The target is a YgiT-type zinc finger protein from a Deltaproteobacteria bacterium.

Target sequence: MKTMPGKCSQCGSRTYSGRTTMQTDLIEIQNIPCTVCQECGEEQIGQRVQKNIDKLLERAGKGKLKTRVVVM

Starting binder: MALERLIARIPIYRRRRRGRRAVAVVVDIYRRRDDYIVRYIRRRGGIRTYTTFTVDEEQLARILAALLRRARQ

A model of the two together, with the target as the first chain:
């Protein structure tokens, strides 16, 4: 019938599923799956996805990535 | 690439509990041929994120209503 969007843990408003690009001093990570609250703009990223992001950021900090843009 | 036109840029401010308002998130809304693109832009601690999703007119109206409600607080 219809899709029930989730609710923001911060304000209770509706969230939407989308893709996030994260830009840091060292790298840009594109196409990150996430949800965003329509009202406050808070983002939620799944635990597995966050773990992968953390690994990428750690490798970037050690100079072990050959590119400045990573697409997930 | 689809032709898209920016039609609105709406700031979301943090609560005013400390007397000064700061822009926490900017919402850019683009019109496309058959739908809209909404982009939430956030900057925190030197990290910038852009969260993008596509909505129809009904969903856009809902988002705009929520943003107006927040702005009036």
């Amino acid at each position: 019938m219809k899709t029930m969007p989730g609710k923001c843990s911060q304000c209770g408003s509706r969230t939407y599923s989308g893709r996030t690009t994260m830009q840091t001093d060292l790298i840009e990570i594109q196409n990150i799956p996430c949800t965003v609250c329509q009202e406050c703009g808070e983002e939620q990223i799944g635990q597995r996805v966050q773990k992968n992001i953390d690994k990428l950021l750690e490798r970037a900090g050690k100079g072990k990535l050959k590119t400045r843009v990573v697409v997930m | 690439m689809a032709l898209e036109r920016l039609i609105a840029r709406i700031p979301i401010y943090r609560r005013r509990r400390r007397g000064r308002r700061a822009v926490a998130v900017v919402v850019d809304i683009y019109r496309r041929r058959d739908d809209y693109i909404v982009r939430y832009i956030r900057r925190r601690g030197g990290i910038r994120t852009y969260t993008t999703f596509t909505v129809d007119e009904e969903q856009l109206a809902r988002i705009l209503a929520a943003l107006l409600r927040r702005a009036r607080q």

Every structure and change in binding that follows is a computed prediction, not a measurement.

## Position 40

Carrying phenylalanine in place of Tyr40, the binder is predicted to bind far more weakly. The tyrosine, on the third strand, lies against the target's Val36, Gln38 and Gly41 and hydrogen bonds to the Gln38 backbone. Without its hydroxyl, no reliable bound arrangement emerges, which suggests that this bond is an anchor. We keep tyrosine.

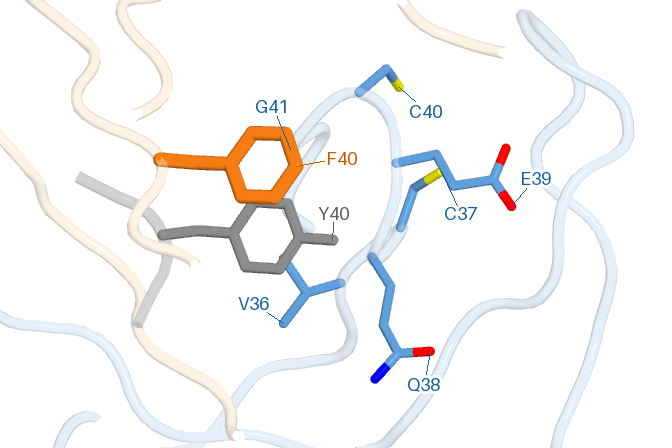
Phenylalanine in place of Tyr40 near target Val36, Gln38 and Gly41, with the old side chain gray, the new one orange and target residues blue. Throughout, dashed lines are the polar contacts of just the one model drawn; the discussion ignores those that don't recur across predictions.

## Position 51

Within the binder, alanine in place of Thr51 hardly alters predicted affinity. This fourth-strand threonine hydrogen bonds to the target's Thr20 and touches Val36, while alanine simply rests against Thr20. The threonine's contacts seem dispensable, but with nothing gained, the incumbent, our best design so far, stays.

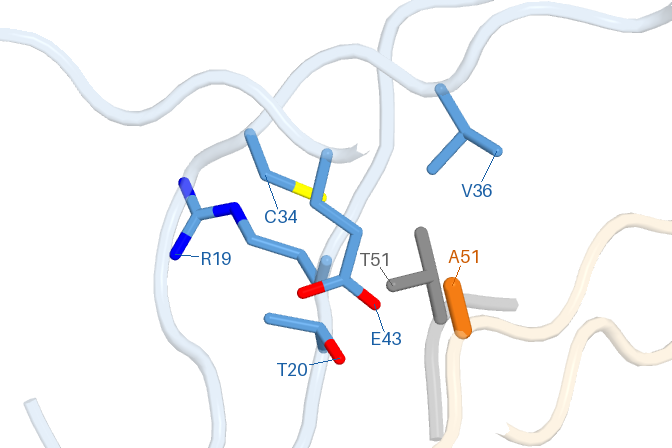
Alanine in place of Thr51, with target Thr20, Val36 and Glu43.

## Position 59

Against the incumbent, the variant with glutamate in place of Gln59 wins on predicted affinity. Both side chains, on the binder's helix, only graze the target's Tyr16, so the contacts don't explain the gain. A negative charge may suit a region that includes the target's Lys2. We carry Glu59 forward.

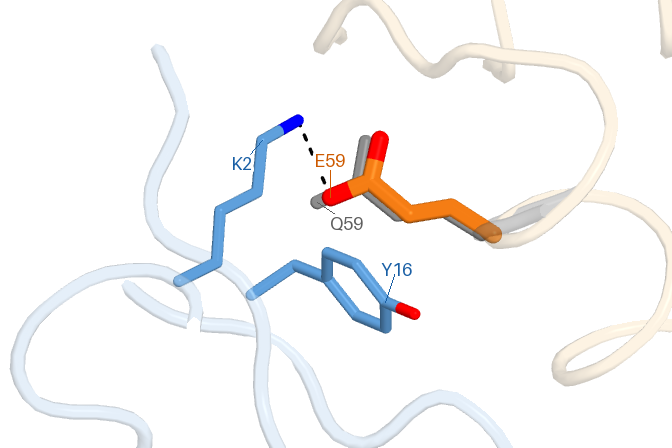
Glutamate in place of Gln59, with target Lys2 and Tyr16.

## Positions 53 and 69

Now consider alanine in place of Phe53, together with methionine in place of Arg69: the pair weakens predicted affinity. Phe53, on the fourth strand, spans the target's Tyr16 and Val36, but alanine reaches only Tyr16. On the helix, methionine gives up the arginine's salt bridge to the target's Glu39. Either loss could be responsible, and neither edit is kept.

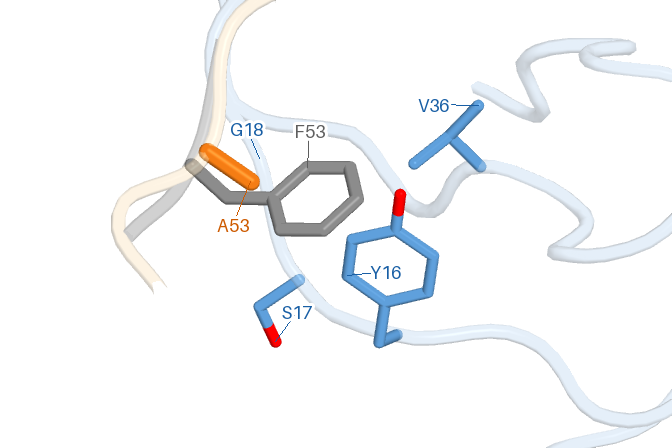
Alanine in place of Phe53, with target Tyr16 and Val36.

## Position 53

The thing to know about arginine in place of Phe53 is that it greatly weakens the modelled interaction. Like alanine, arginine keeps contact with the target's Tyr16 and loses Val36. This greasy patch probably wants a large nonpolar side chain and accommodates a charge poorly. Phe53 stays.

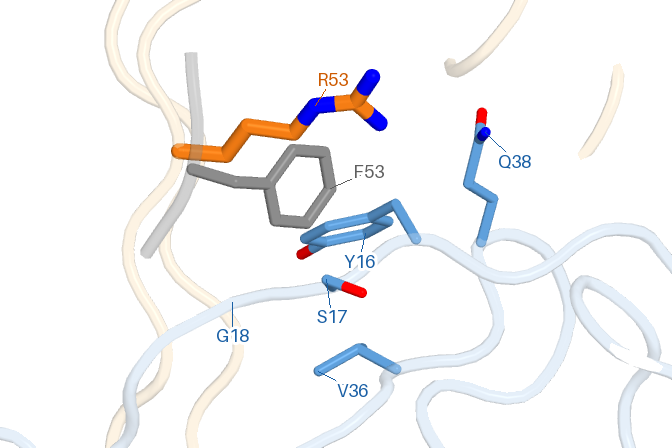
Arginine in place of Phe53, with target Tyr16, Val36 and Gln38.

## Position 63

We change the binder by putting valine in place of Ile63, and the prediction is no net effect on binding. Both side chains reach from the helix to the target's Tyr16, so the slightly smaller hydrophobe apparently does the same job. The incumbent stands.

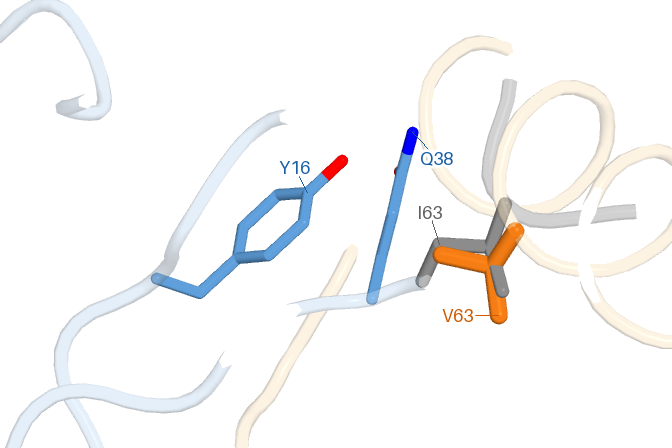
Valine in place of Ile63, with target Tyr16 and Gln38.

## Position 62

Carrying glutamine in place of Arg62, the binder is expected to bind about as well as the incumbent. The helix arginine sits near the target's Arg14, positive beside positive. Glutamine removes that pairing but only brushes the target's Arg14, Tyr16 and Gln38. Relieving the repulsion seems insufficient by itself, and the edit is dropped.

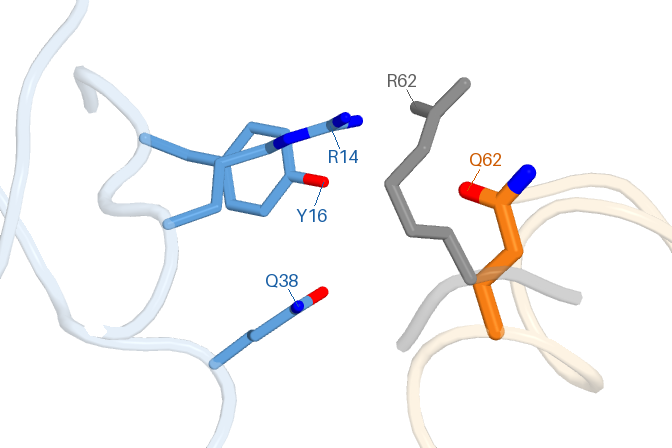
Glutamine in place of Arg62, with target Arg14, Tyr16 and Gln38.

## Positions 12 and 66

Within the binder, valine in place of Ile12 and serine in place of Ala66 together decrease predicted affinity. On the first strand, the shorter valine loses hold of the target's Cys40. On the helix, serine trades alanine's close fit against the target's Gln38 and Glu39 for a hydrogen bond to Glu39. Lost packing may outweigh that bond, though we can't apportion the cost. Both edits are discarded.

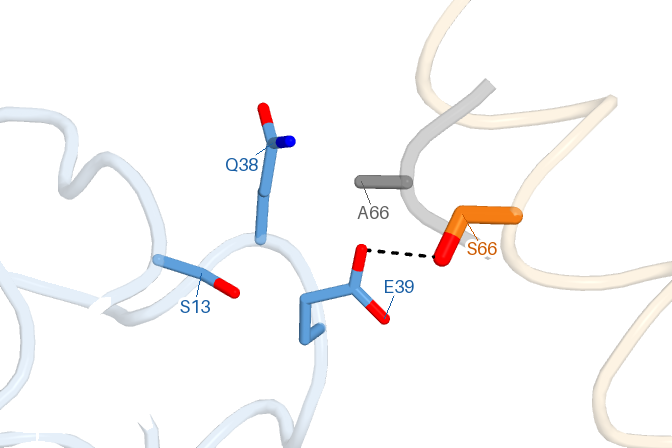
Serine in place of Ala66, with target Gln38 and Glu39.

## Positions 16 and 62

Against the incumbent, the variant with aspartate in place of Arg16 and glutamate in place of Arg62 comes out ahead on predicted affinity. Binder position 16, on the first strand, has no lasting target contact either way. Glu62, however, turns repulsion into a salt bridge with the target's Arg14, which the binder's Glu59 now pairs with too. That is the likelier explanation, although the edits aren't separated. We keep both.

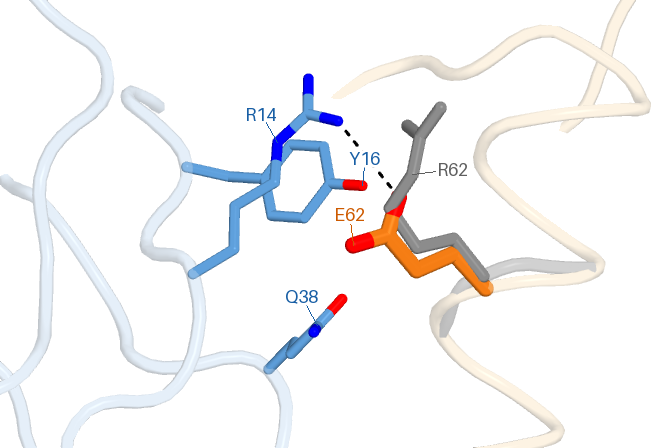
Glutamate in place of Arg62, with target Arg14, Tyr16 and Gln38.

## Positions 48 and 62

Take lysine in place of Arg48, along with aspartate in place of Glu62: predicted affinity stays much as it is. Binder position 48, on the fourth strand, bonds backbone to backbone with the target's Gln23, as lysine also does. Aspartate preserves the salt bridge to the target's Arg14. With the chemistry conserved and no gain, the incumbent remains.

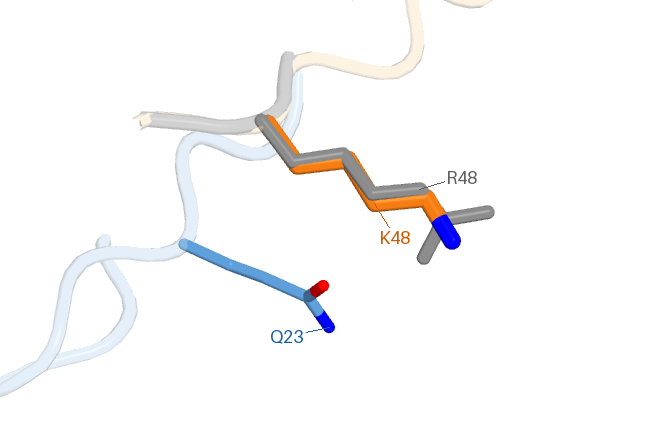
Lysine in place of Arg48, with target Gln23.

## Positions 50 and 67

The thing to know about arginine in place of Tyr50, combined with alanine in place of Leu67, is that the modelled interaction becomes much weaker. On the fourth strand, arginine keeps the backbone pairing with the target's Thr21, stops packing against Gln23, and adds a bond to Thr20 and a salt bridge to Glu28. On the helix, alanine loses leucine's faint contact with the target's Gln38 and Glu39. Elsewhere, the binder's Tyr40 loses its backbone-directed hydrogen bond. This variant alone can't tell us which edit is costly, and we reject the pair.

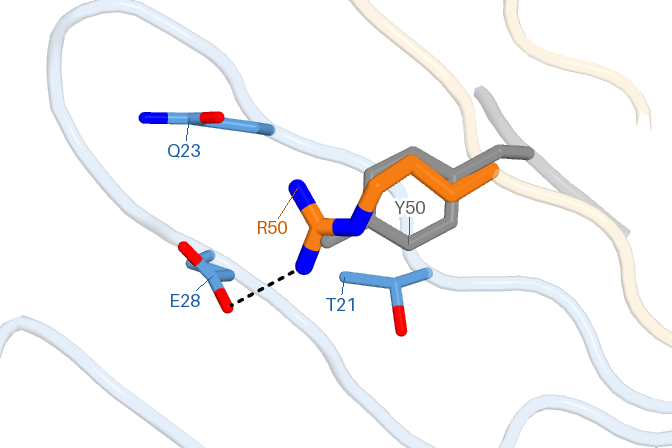
Arginine in place of Tyr50, with target Thr21, Gln23 and Glu28.

## Position 62

We put tyrosine in place of Glu62, and what follows is an impairment of predicted binding. The salt bridge to the target's Arg14 disappears, and the ring merely skims Arg14 and Gln38. Bulk appears to be no substitute for negative charge, so Glu62 stays.

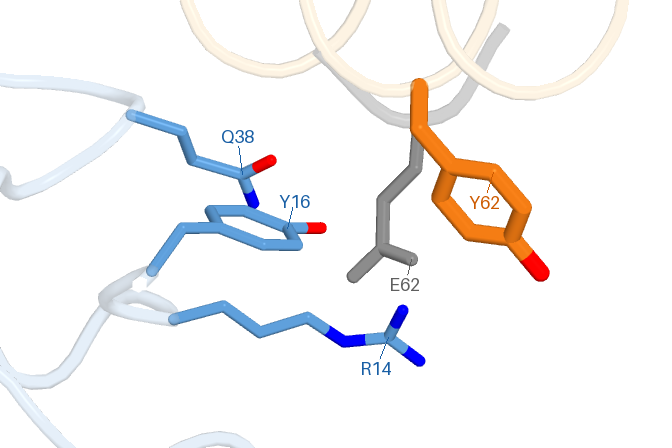
Tyrosine in place of Glu62, with target Arg14, Tyr16 and Gln38.

## Position 52

Carrying glutamate in place of Thr52, the binder is predicted to be essentially no different in affinity. This fourth-strand residue pairs with the target's Arg19 through the backbone in both versions. Glutamate forms no salt bridge with that arginine, which may be why the charge adds nothing. We retain threonine.

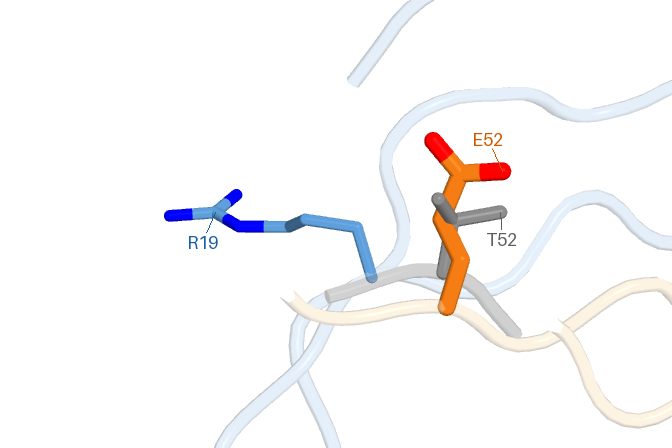
Glutamate in place of Thr52, with target Arg19.

## Position 50

Within the binder, arginine in place of Tyr50, this time alone, increases predicted affinity. It retains tyrosine's backbone pairing and packing with the target's Thr21, adds a backbone hydrogen bond involving Thr20, and hydrogen bonds to Gln23 where the ring only leaned on it. A long polar side chain seems to suit this polar stretch of strand. Arg50 joins the incumbent, and the earlier pair's large loss now points to alanine at binder position 67.

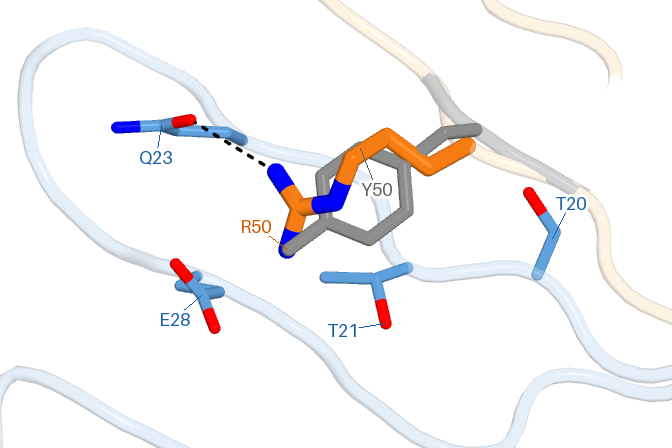
Arginine in place of Tyr50, with target Thr20, Thr21, Gln23 and Glu28.

## Position 62

Against the incumbent, the variant with lysine in place of Glu62 loses on predicted affinity. A positive charge again faces the target's Arg14, replacing the salt bridge. This single edit supports the inference that an acid is what helps here, and we keep glutamate.

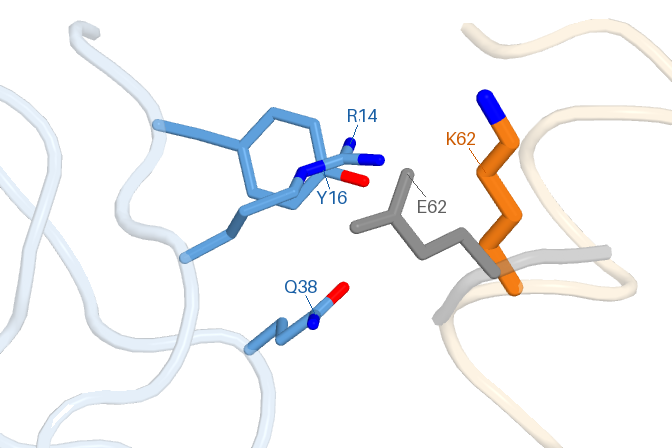
Lysine in place of Glu62, with target Arg14, Tyr16 and Gln38.

## Position 51

Consider alanine in place of Thr51 in the current incumbent: it leaves predicted affinity about where it is. Threonine here hydrogen bonds to the target's Thr20 and Glu43 and touches Cys34 and Val36. Alanine nestles against Thr20 and Glu43, with a backbone hydrogen bond involving Thr20. Those contacts may compensate, but there is no gain, so threonine stays.

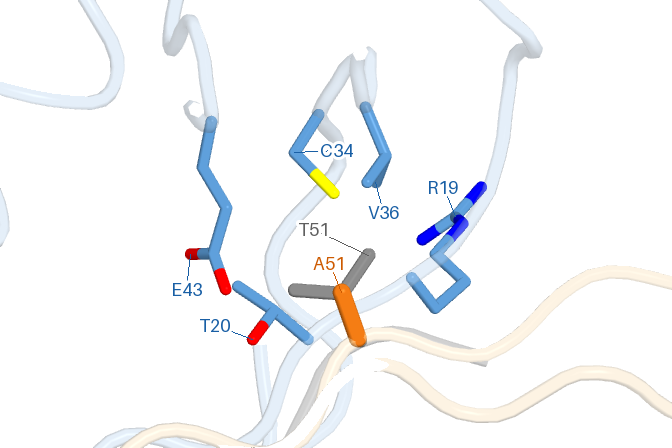
Alanine in place of Thr51, with target Thr20, Cys34, Val36 and Glu43.

## Position 68

The thing to know about arginine in place of Leu68 is that it leaves the modelled interaction essentially alone. Neither side chain at this helix position makes a persistent contact with the target, which probably explains the indifference. The edit isn't adopted.

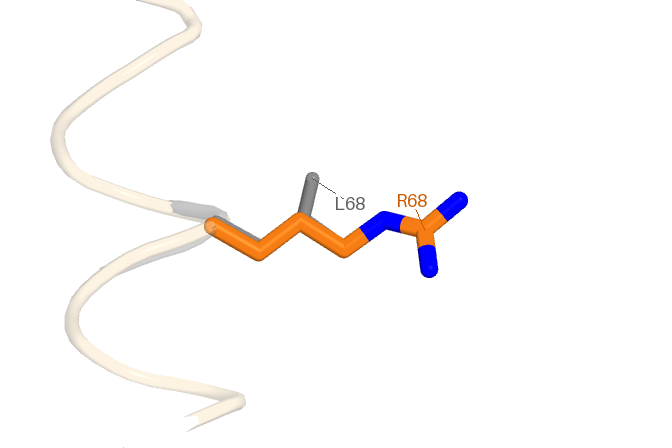
Arginine in place of Leu68, with no target residue near enough to draw.

## Position 67

We put histidine in place of Leu67, and the result is a severe impairment of predicted binding. Both residues only lightly touch the target's Gln38 and Glu39, so direct contacts don't explain it. Elsewhere, the binder's Thr52 loses its backbone pairing with the target's Arg19. Given the alanine result, leucine may help hold the binder's helix against its own sheet, which a small or polar residue would do poorly. Leu67 stays.

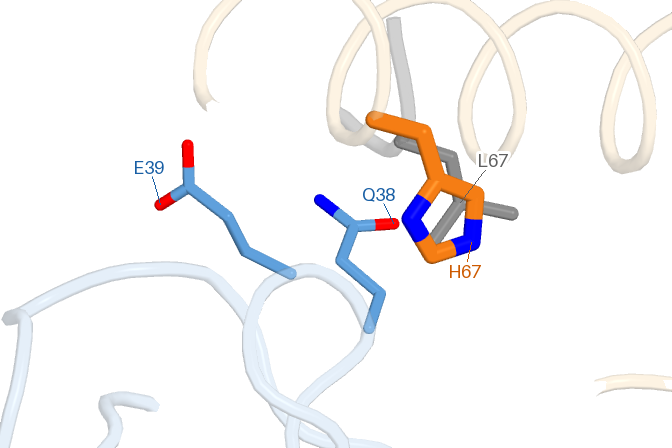
Histidine in place of Leu67, with target Gln38 and Glu39.

## What the predictions favor

The best design has aspartate in place of Arg16, arginine in place of Tyr50, and glutamate in place of both Gln59 and Arg62. It is predicted to bind far better than the start, with a confidently modelled interface.

Final binder: MALERLIARIPIYRRDRRGRRAVAVVVDIYRRRDDYIVRYIRRRGGIRTRTTFTVDEEELAEILAALLRRARQ

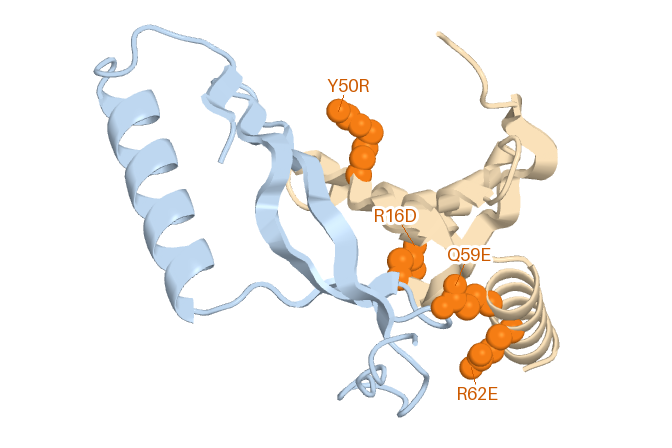
The whole final complex, with the target pale blue, the binder pale orange and the side chains that differ from the start as orange spheres.

The predictions favor a binder whose fourth strand pairs with the target from Arg19 to Gln23. Binder positions 48 and 52 contribute backbone and tolerate the substitutions tried, position 51 accepts alanine, and position 50 prefers arginine to tyrosine.

They also favor tyrosine at binder position 40, its hydroxyl reaching the target's Gln38 backbone, and phenylalanine at 53, covering the target's Tyr16 and Val36. Isoleucine or valine serves at 63. Acids at 59 and 62 complement the target's Lys2 and Arg14, while Asp16 has no demonstrated role of its own. The binder's Ile12, Ala66 and Arg69 look worth retaining, though each was changed only as part of a pair.

What the predictions disfavor in the binder is losing the Tyr40 hydroxyl, putting arginine at 53, exchanging the acid at 62 for a positive or aromatic residue, and replacing Leu67 with something small or polar, however little it touches the target.